# Fitting a minibinder to a GreA/GreB domain

How do you hold on to a surface that mixes greasy patches with charged side chains and exposed backbone? A binder has to cover the hydrocarbon while leaving the polar groups with partners or with water. That is our problem on the transcription elongation factor GreA/GreB C-terminal domain-containing protein from Polaribacter, at a site built from helices, strands and loops.

Here is the target: MKYGQLIIEEKEFLIVEKLLNLNKVVESKTVKSHIFKLQEELRNLTKVVTEKEIPKDVVRLNSSVTVRALDGLWEKTFELVVPSKGNVLENKISLLLPMGTAVFGYAKGDLILWDFPGGIKELKVLEVMQPESITK

And here is our starting minibinder, 89 residues long: SEDEEIEKEKEILIEKALSAIEKGKDKSEIIYRVYHAAFFFDKEELGLARELLAILEGLSIDKNESPWGIGDLLYKSKKKLKELIKAEQ

Computed backbone of the complex, before any changes:
């Protein structure tokens, strides 16, 4: 990990932590899931920073992210979004999907272990692009 | 506030799931929408949970098909809904 831990902007941390805590069915106690993994990372492996402090190469909500499987056979670019804005056909991937939870707070160049149904895969974050400010 | 935003998110996700089912969207869309709605379910949605589970039980999908991890969402959604229903009995 480029920064040694997840780097998350303070307002985004509050939103994401709140979203994850709403999953209160016993599922998290008896089934280890991608949601549980992110919850553990948020507790134990996260630095919360201000908007001015967050590096531009960190994956945030509304970032455009390019990931590649380490074997080089698979590469995808998507926008990471809150659940209600998700649209797979438009490559808007919800934070609550396995890919979304895997990349959140990681940086360009990072290697991520991702648990696919067919086994664990290593993904590399190739690019992170932040949304531009819209001036009207 | 954050609590109001989260509650609004839940309402939107439920509406999107019901709309996708009512409009006969493809199964990947239905699975995607039900997964996100069910994420927020508790005992107050128990009736809806039973109806959605019945719909999901009639679906099948190749769990290895999507790079986004969508292929496994059917299984996870059914498991979540079954656990909620069992916990309230």
């Amino acid at each position: 990990m480029k920064y040694g831990q997840l780097i998350i902007e303070e307002k985004e941390f509050l939103i994401v932590e709140k979203l994850l805590n709403l999953n209160k069915v016993v599922e998290s106690k008896t089934v280890k899931s991608h949601i549980f993994k992110l919850q553990e990372e948020l507790r134990n492996l996260t630095k919360v920073v201000t908007e001015k402090e967050i590096p531009k190469d960190v994956v945030r909500l509304n970032s455009s992210v390019t990931v590649r499987a380490l074997d080089g056979l698979w590469e995808k670019t998507f926008e990471l979004v809150v659940p209600s804005k998700g649209n797979v056909l438009e490559n808007k991937i919800s934070l609550l999907l396995p890919m979304g939870t895997a990349v959140f707070g990681y940086a360009k160049g990072d290697l991520i272990l991702w648990d696919f149904p067919g086994g664990i895969k290593e993904l590399k974050v190739l690019e992170v692009m932040q949304p531009e400010s819209i001036t009207k | 506030s954050e609590d109001e935003e989260i509650e609004k998110e839940k309402e939107i996700l439920i509406e999107k799931a019901l709309s996708a089912i009512e409009k006969g969207k493809d199964k990947s869309e239905i699975i995607y929408r039900v997964y996100h709605a069910a994420f927020f379910f508790d005992k107050e949605e128990l009736g809806l949970a039973r109806e959605l589970l019945a719909i999901l039980e009639g679906l099948s999908i190749d769990k290895n098909e999507s790079p986004w991890g969508i292929g496994d969402l059917l299984y996870k959604s059914k498991k979540k809904l079954k656990e909620l229903i069992k916990a309230e009995q």

None of these binders has been made or assayed; every structure and outcome is a computed prediction. We compare each variant with the parent, the best design up to that point. Swaps are always in the binder.

## 1. E2L+K76M

Glu2, on the binder's helix 1, touches target Leu14. Lys76, on helix 4, hydrogen-bonds to target His34. With both replaced, the modelled interaction gets much stronger, and this becomes the parent.

Leu2 lies against target Ile15 and Lys18, and Met76 against target Ser33, His34 and Ile35. Uncharged side chains are probably easier to bury here, though we cannot divide the credit.

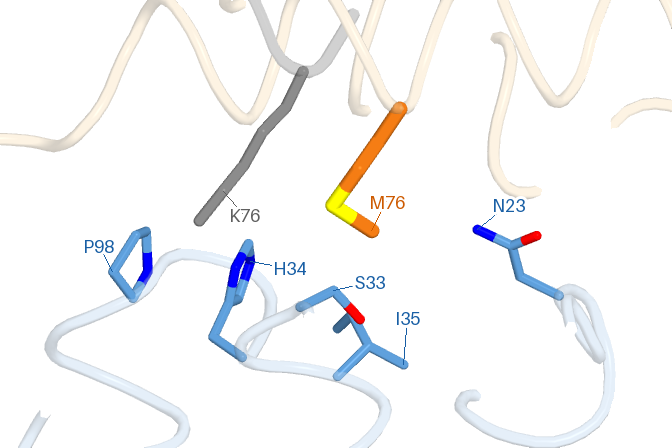
K76M near target Ser33, His34 and Ile35, with the old side chain gray, the new one orange and target residues blue. The close-ups each come from a single predicted structure, whose polar contacts are dashed; the text goes by what most predictions agree on, which may be fewer bonds.

## 2. F40I+L73A+K79E

Phe40, on helix 2, covers target Leu19, Leu22 and Pro83. On helix 4, Leu73 grazes target His34, Leu97 and Pro98, while Lys79 forms a salt bridge with target Glu27. Predicted binding is improved, and we carry all three swaps forward.

Ile40 keeps only Leu22, Ala73 skims Leu97, and Glu79 finds no lasting partner. But the binder shifts: its Lys10 reaches target Leu22, and its Tyr32 hydrogen-bonds to the backbone of target Pro83 and Gly86. Perhaps less bulk lets it settle better.

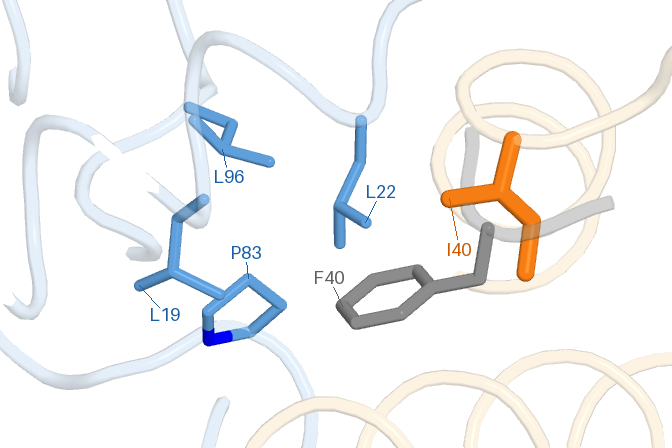
F40I with target Leu19, Leu22, Pro83 and Leu96.

## 3. I6F

Ile6, on helix 1, sits against target Lys18, Leu19 and Leu22. This variant is expected to be a much weaker binder, so the parent stays.

Phe6 contacts target Ile15, Lys18 and Leu19 but misses Leu22, and the binder's Leu2 and Lys10 lose contacts too. The ring may be too bulky for helix 1 to lie snugly.

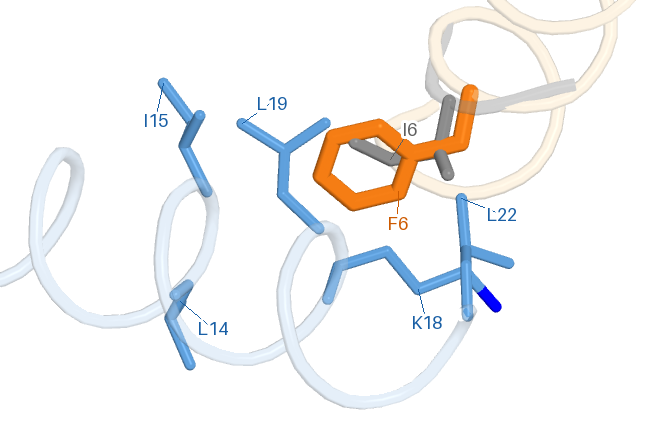
I6F among target Leu14, Ile15, Lys18, Leu19 and Leu22.

## 4. D26A

Asp26 is in a binder loop, without a regular partner on the target. Predicted binding is essentially unchanged, and we keep the parent.

Ala26 has no partner either, so the charge here seems to matter little.

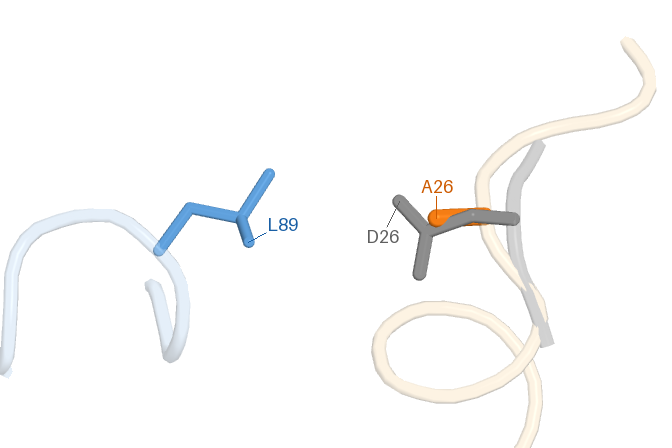
D26A and target Leu89.

## 5. L2Y+K10H

Back on helix 1, Leu2 in the current parent touches target Leu14, Ile15 and Lys18, and Lys10 leans on target Leu22. The modelled interface deteriorates sharply; we drop both swaps.

Tyr2 keeps Leu14 and Ile15 but loses Lys18, while His10 no longer engages the target. Lysine's long hydrocarbon stem may reach where histidine cannot, although either swap could be responsible.

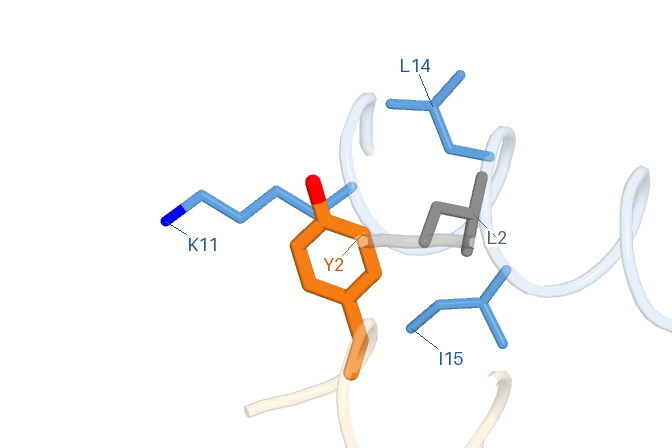
L2Y near target Lys11, Leu14 and Ile15, with the old binder overlaid on the new pose.

## 6. E83N

Glu83, on helix 4, only brushes target Val25, Glu27 and Ser28. The modelled interaction holds about level, and the parent remains.

Asn83 just grazes target Val26, apparently exchanging one marginal contact for another.

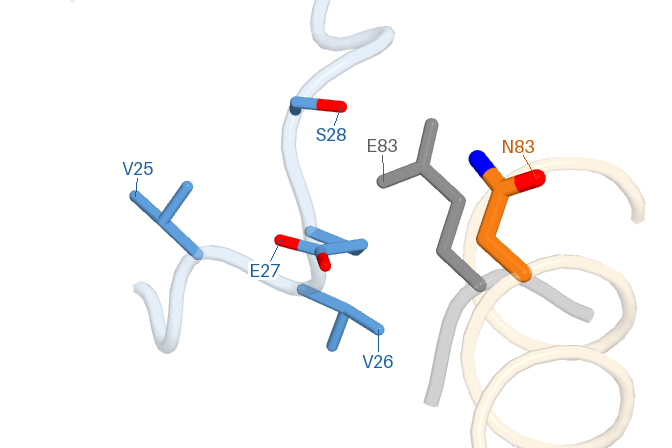
E83N beside the target loop from Val25 to Ser28.

## 7. E83L

Now the same Glu83, at the edge of that target loop, becomes hydrophobic. Again, predicted binding hardly moves, and the swap is left behind.

Leu83 does rest on target Val26, but the binder's Lys80 loses its hydrogen bond to target Asn23, as it does with Asn83. Gains and losses may cancel.

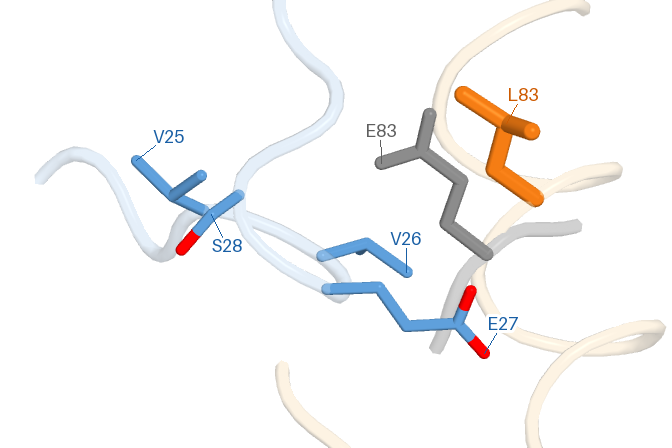
E83L with target Val25, Val26, Glu27 and Ser28.

## 8. E9Y+Y32F+E83Q

Glu9, on helix 1, hydrogen-bonds to the side chain and backbone of target Ser84. Tyr32, on helix 2, bonds to the backbone of target Pro83 and Gly86 and lies over Val88, Ser94 and Leu97. Glu83 is peripheral. Together, the swaps leave predicted binding greatly reduced, and none is kept.

Tyr9 gains hydrophobic contacts but loses the bond to Ser84's side chain. Phe32 keeps its packing but, lacking a hydroxyl, loses the backbone bonds. Gln83 skims target Val26. Since position 83 tolerates other swaps, the lost hydrogen bonds are plausible culprits.

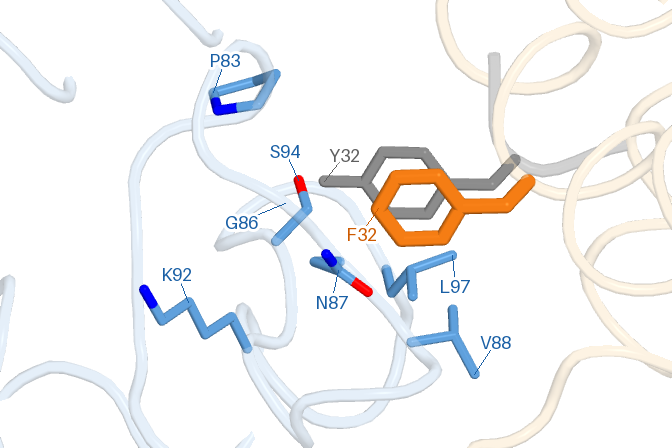
Y32F near target Pro83, Gly86, Val88, Ser94 and Leu97.

## 9. D26W

What happens if the binder's unengaged Asp26 becomes a large aromatic? We see no real change in the modelled interaction, so the parent stands.

Trp26 reaches target Leu89, but an isolated contact at the rim probably buries too little to count.

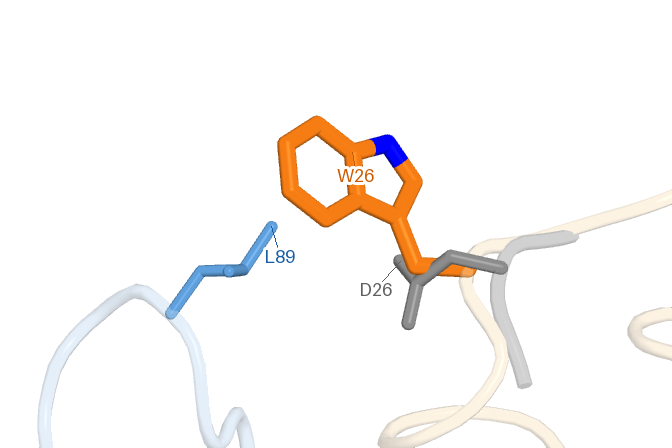
D26W with target Leu89.

## 10. K80Y

Lys80, on helix 4, hydrogen-bonds to target Asn23 and touches Val25. The modelled interface improves, giving us a new parent.

Tyr80 nestles against target Val26, Val31 and Lys32 and hydrogen-bonds to the backbone of Val31. The binder's Tyr75 and Met76 also meet that valine. Tyrosine likely suits this spot because it can cover hydrocarbon and satisfy a polar backbone group at once.

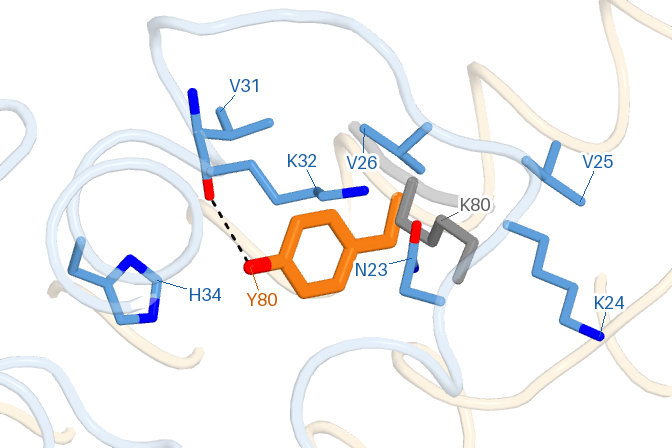
K80Y with target Asn23, Val25, Val26, Val31 and Lys32.

## 11. E88N

Glu88, near the end of helix 4, makes no consistent contact with the target. Predicted binding stays about the same, as does our parent.

Asn88 is equally detached and presumably faces water.

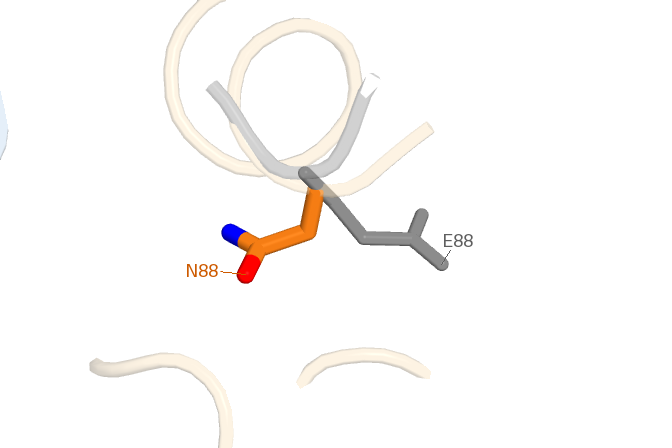
E88N, with no target residue near enough to draw.

## 12. F39L+I40L+W68Y

On helix 2, Phe39 contacts target Asn23, Ile35 and Leu96, and Ile40 contacts target Leu22. Trp68, in a binder loop, spreads over target Lys76, Thr77, Phe78, Val88 and Ile93 and hydrogen-bonds to Asn91. The modelled interaction gets weaker, and we set the variant aside.

Both leucines keep the old partners and add neighbors, but Tyr68 loses Thr77 and Val88. The binder also shifts, breaking the salt bridge from its Asp3 to target Lys18, though Glu5 takes over. Reduced coverage or the shift could explain the cost.

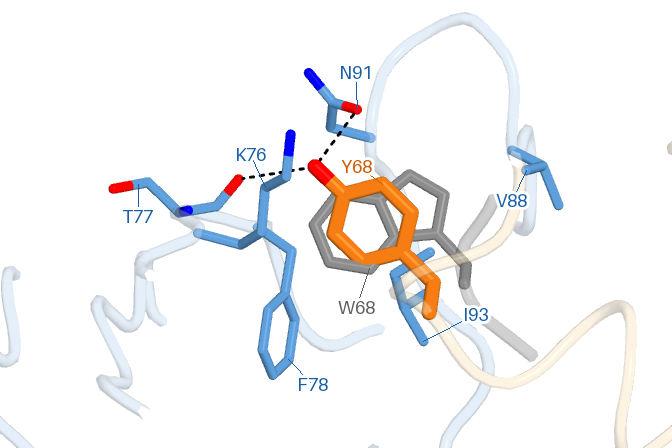
W68Y with target Lys76, Thr77, Phe78, Val88, Asn91 and Ile93.

## 13. S28K+L84F

Ser28, on helix 2, stands clear of the target, while Leu84, on helix 4, touches target Val25. This pair is expected to make a weaker binder and is not retained.

Lys28 remains unengaged, and Phe84 still meets Val25. However, the binder's Tyr75 and Met76 come off target Val31. The larger ring may nudge helix 4, though neither swap is tried alone.

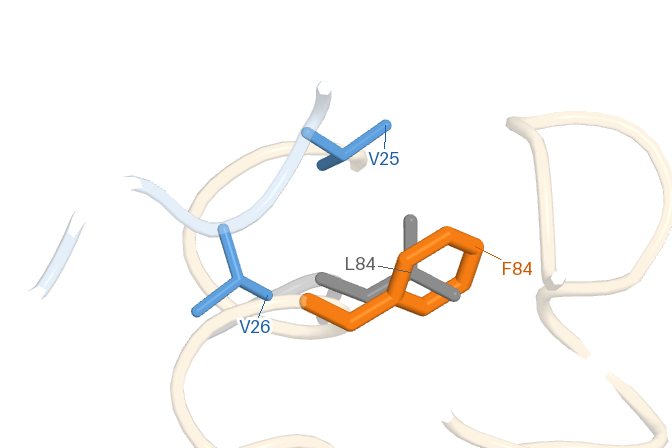
L84F beside target Val25 and Val26.

## 14. I40L

Here Ile40, which rests on target Leu22, changes by itself to its isomer. Predicted binding falls steeply, so isoleucine stays.

Leu40 still touches Leu22, yet the binder's Ile6, Lys10 and Ile12 lose contacts with target Leu19, Leu22 and Ser84, respectively. Moving the side chain's branch point may disturb how helix 1 sits. Here shape seems to matter as much as hydrophobicity.

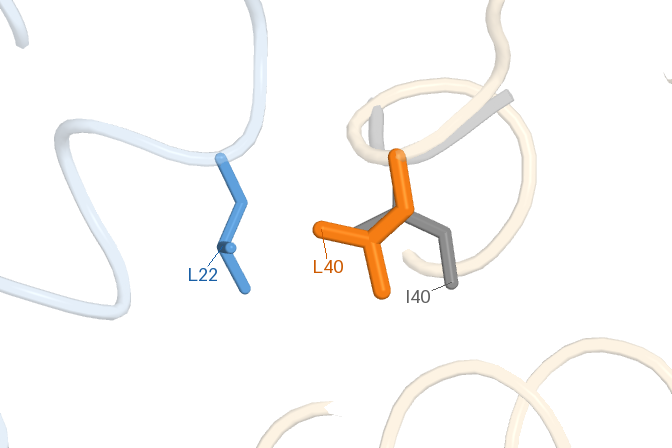
I40L and target Leu22.

## 15. I6E

Ile6, lying on target Lys18, Leu19 and Leu22, now becomes an acid. The modelled interface deteriorates, and we keep the parent.

Glu6 touches Lys18 and Leu22 but loses Leu19, and the new salt bridge to Lys18 comes from the binder's Glu5 instead. Taken with I6F, this suggests that position 6 needs a compact hydrophobic side chain.

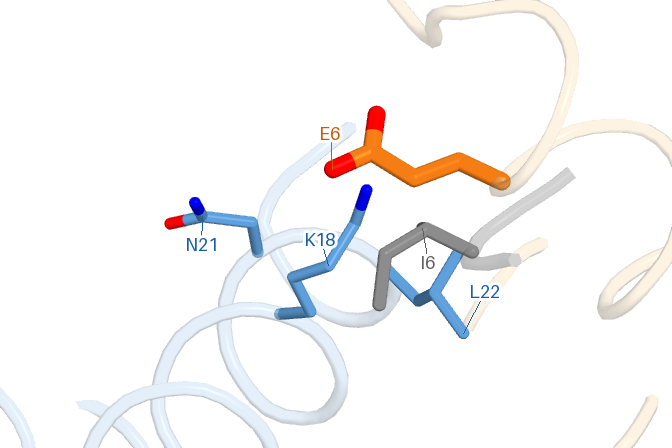
I6E near target Lys18, Asn21 and Leu22, with the old binder overlaid on the new pose.

## 16. I40L+W68Y+A73V

Ile40 meets target Leu22, Trp68 spans the target patch around Phe78, and Ala73 just skims target Leu97. The modelled interaction gets much weaker, and the parent is retained.

Leu40 keeps Leu22 and Val73 presses on Leu97, but Tyr68 holds only target Lys76. That lost coverage looks costly, yet I40L alone gives a large predicted drop, so we cannot pin this on the tyrosine.

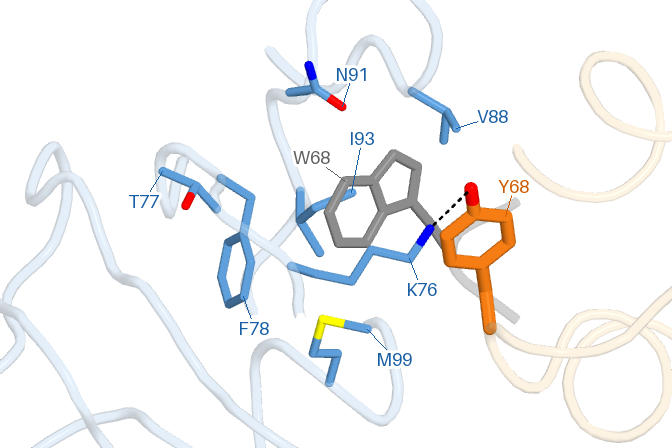
W68Y near target Lys76, Phe78, Val88, Asn91 and Ile93.

## What this target asks for

The best design is variant 10, carrying E2L+F40I+L73A+K76M+K79E+K80Y, and its predicted binding is far better than at the start.

Its sequence is: SLDEEIEKEKEILIEKALSAIEKGKDKSEIIYRVYHAAFIFDKEELGLARELLAILEGLSIDKNESPWGIGDALYMSKEYLKELIKAEQ

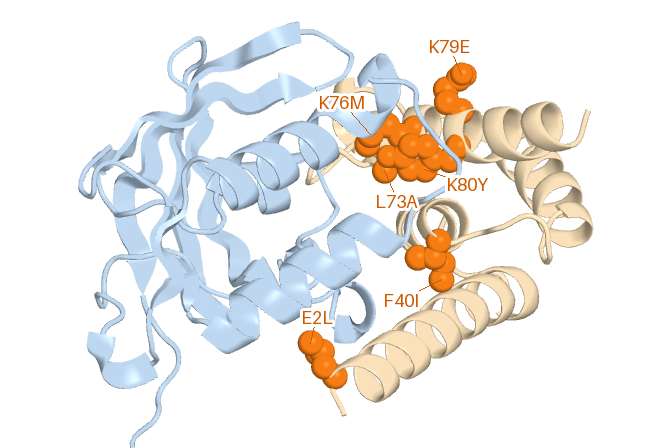
The final complex, with the target pale blue, the binder pale orange and side chains that differ from the start as orange spheres.

Against the target's helical stretch from Leu14 to Leu22, the predictions favor aliphatic side chains of well-matched shape: the binder's Leu2, Ile6 and Ile40, flanked by Lys10. Around target Val31, they favor Tyr80, which both packs and hydrogen-bonds, with Met76 alongside.

They also support keeping the binder's Glu9 and Tyr32 as hydrogen-bond partners for target Ser84 and Pro83, and the broad ring of Trp68 over the Phe78 patch, although these are only changed in combination. The binder's Tyr35, His36 and Phe39 cover the middle, around target Leu96, but their individual contributions are not established.

The predictions argue against a ring or an acid at binder position 6, leucine at 40 and, less certainly, extra bulk at 2 or 84. Positions 26, 83 and 88 tolerate the single swaps tried, and an added contact at the rim brings no predicted gain by itself.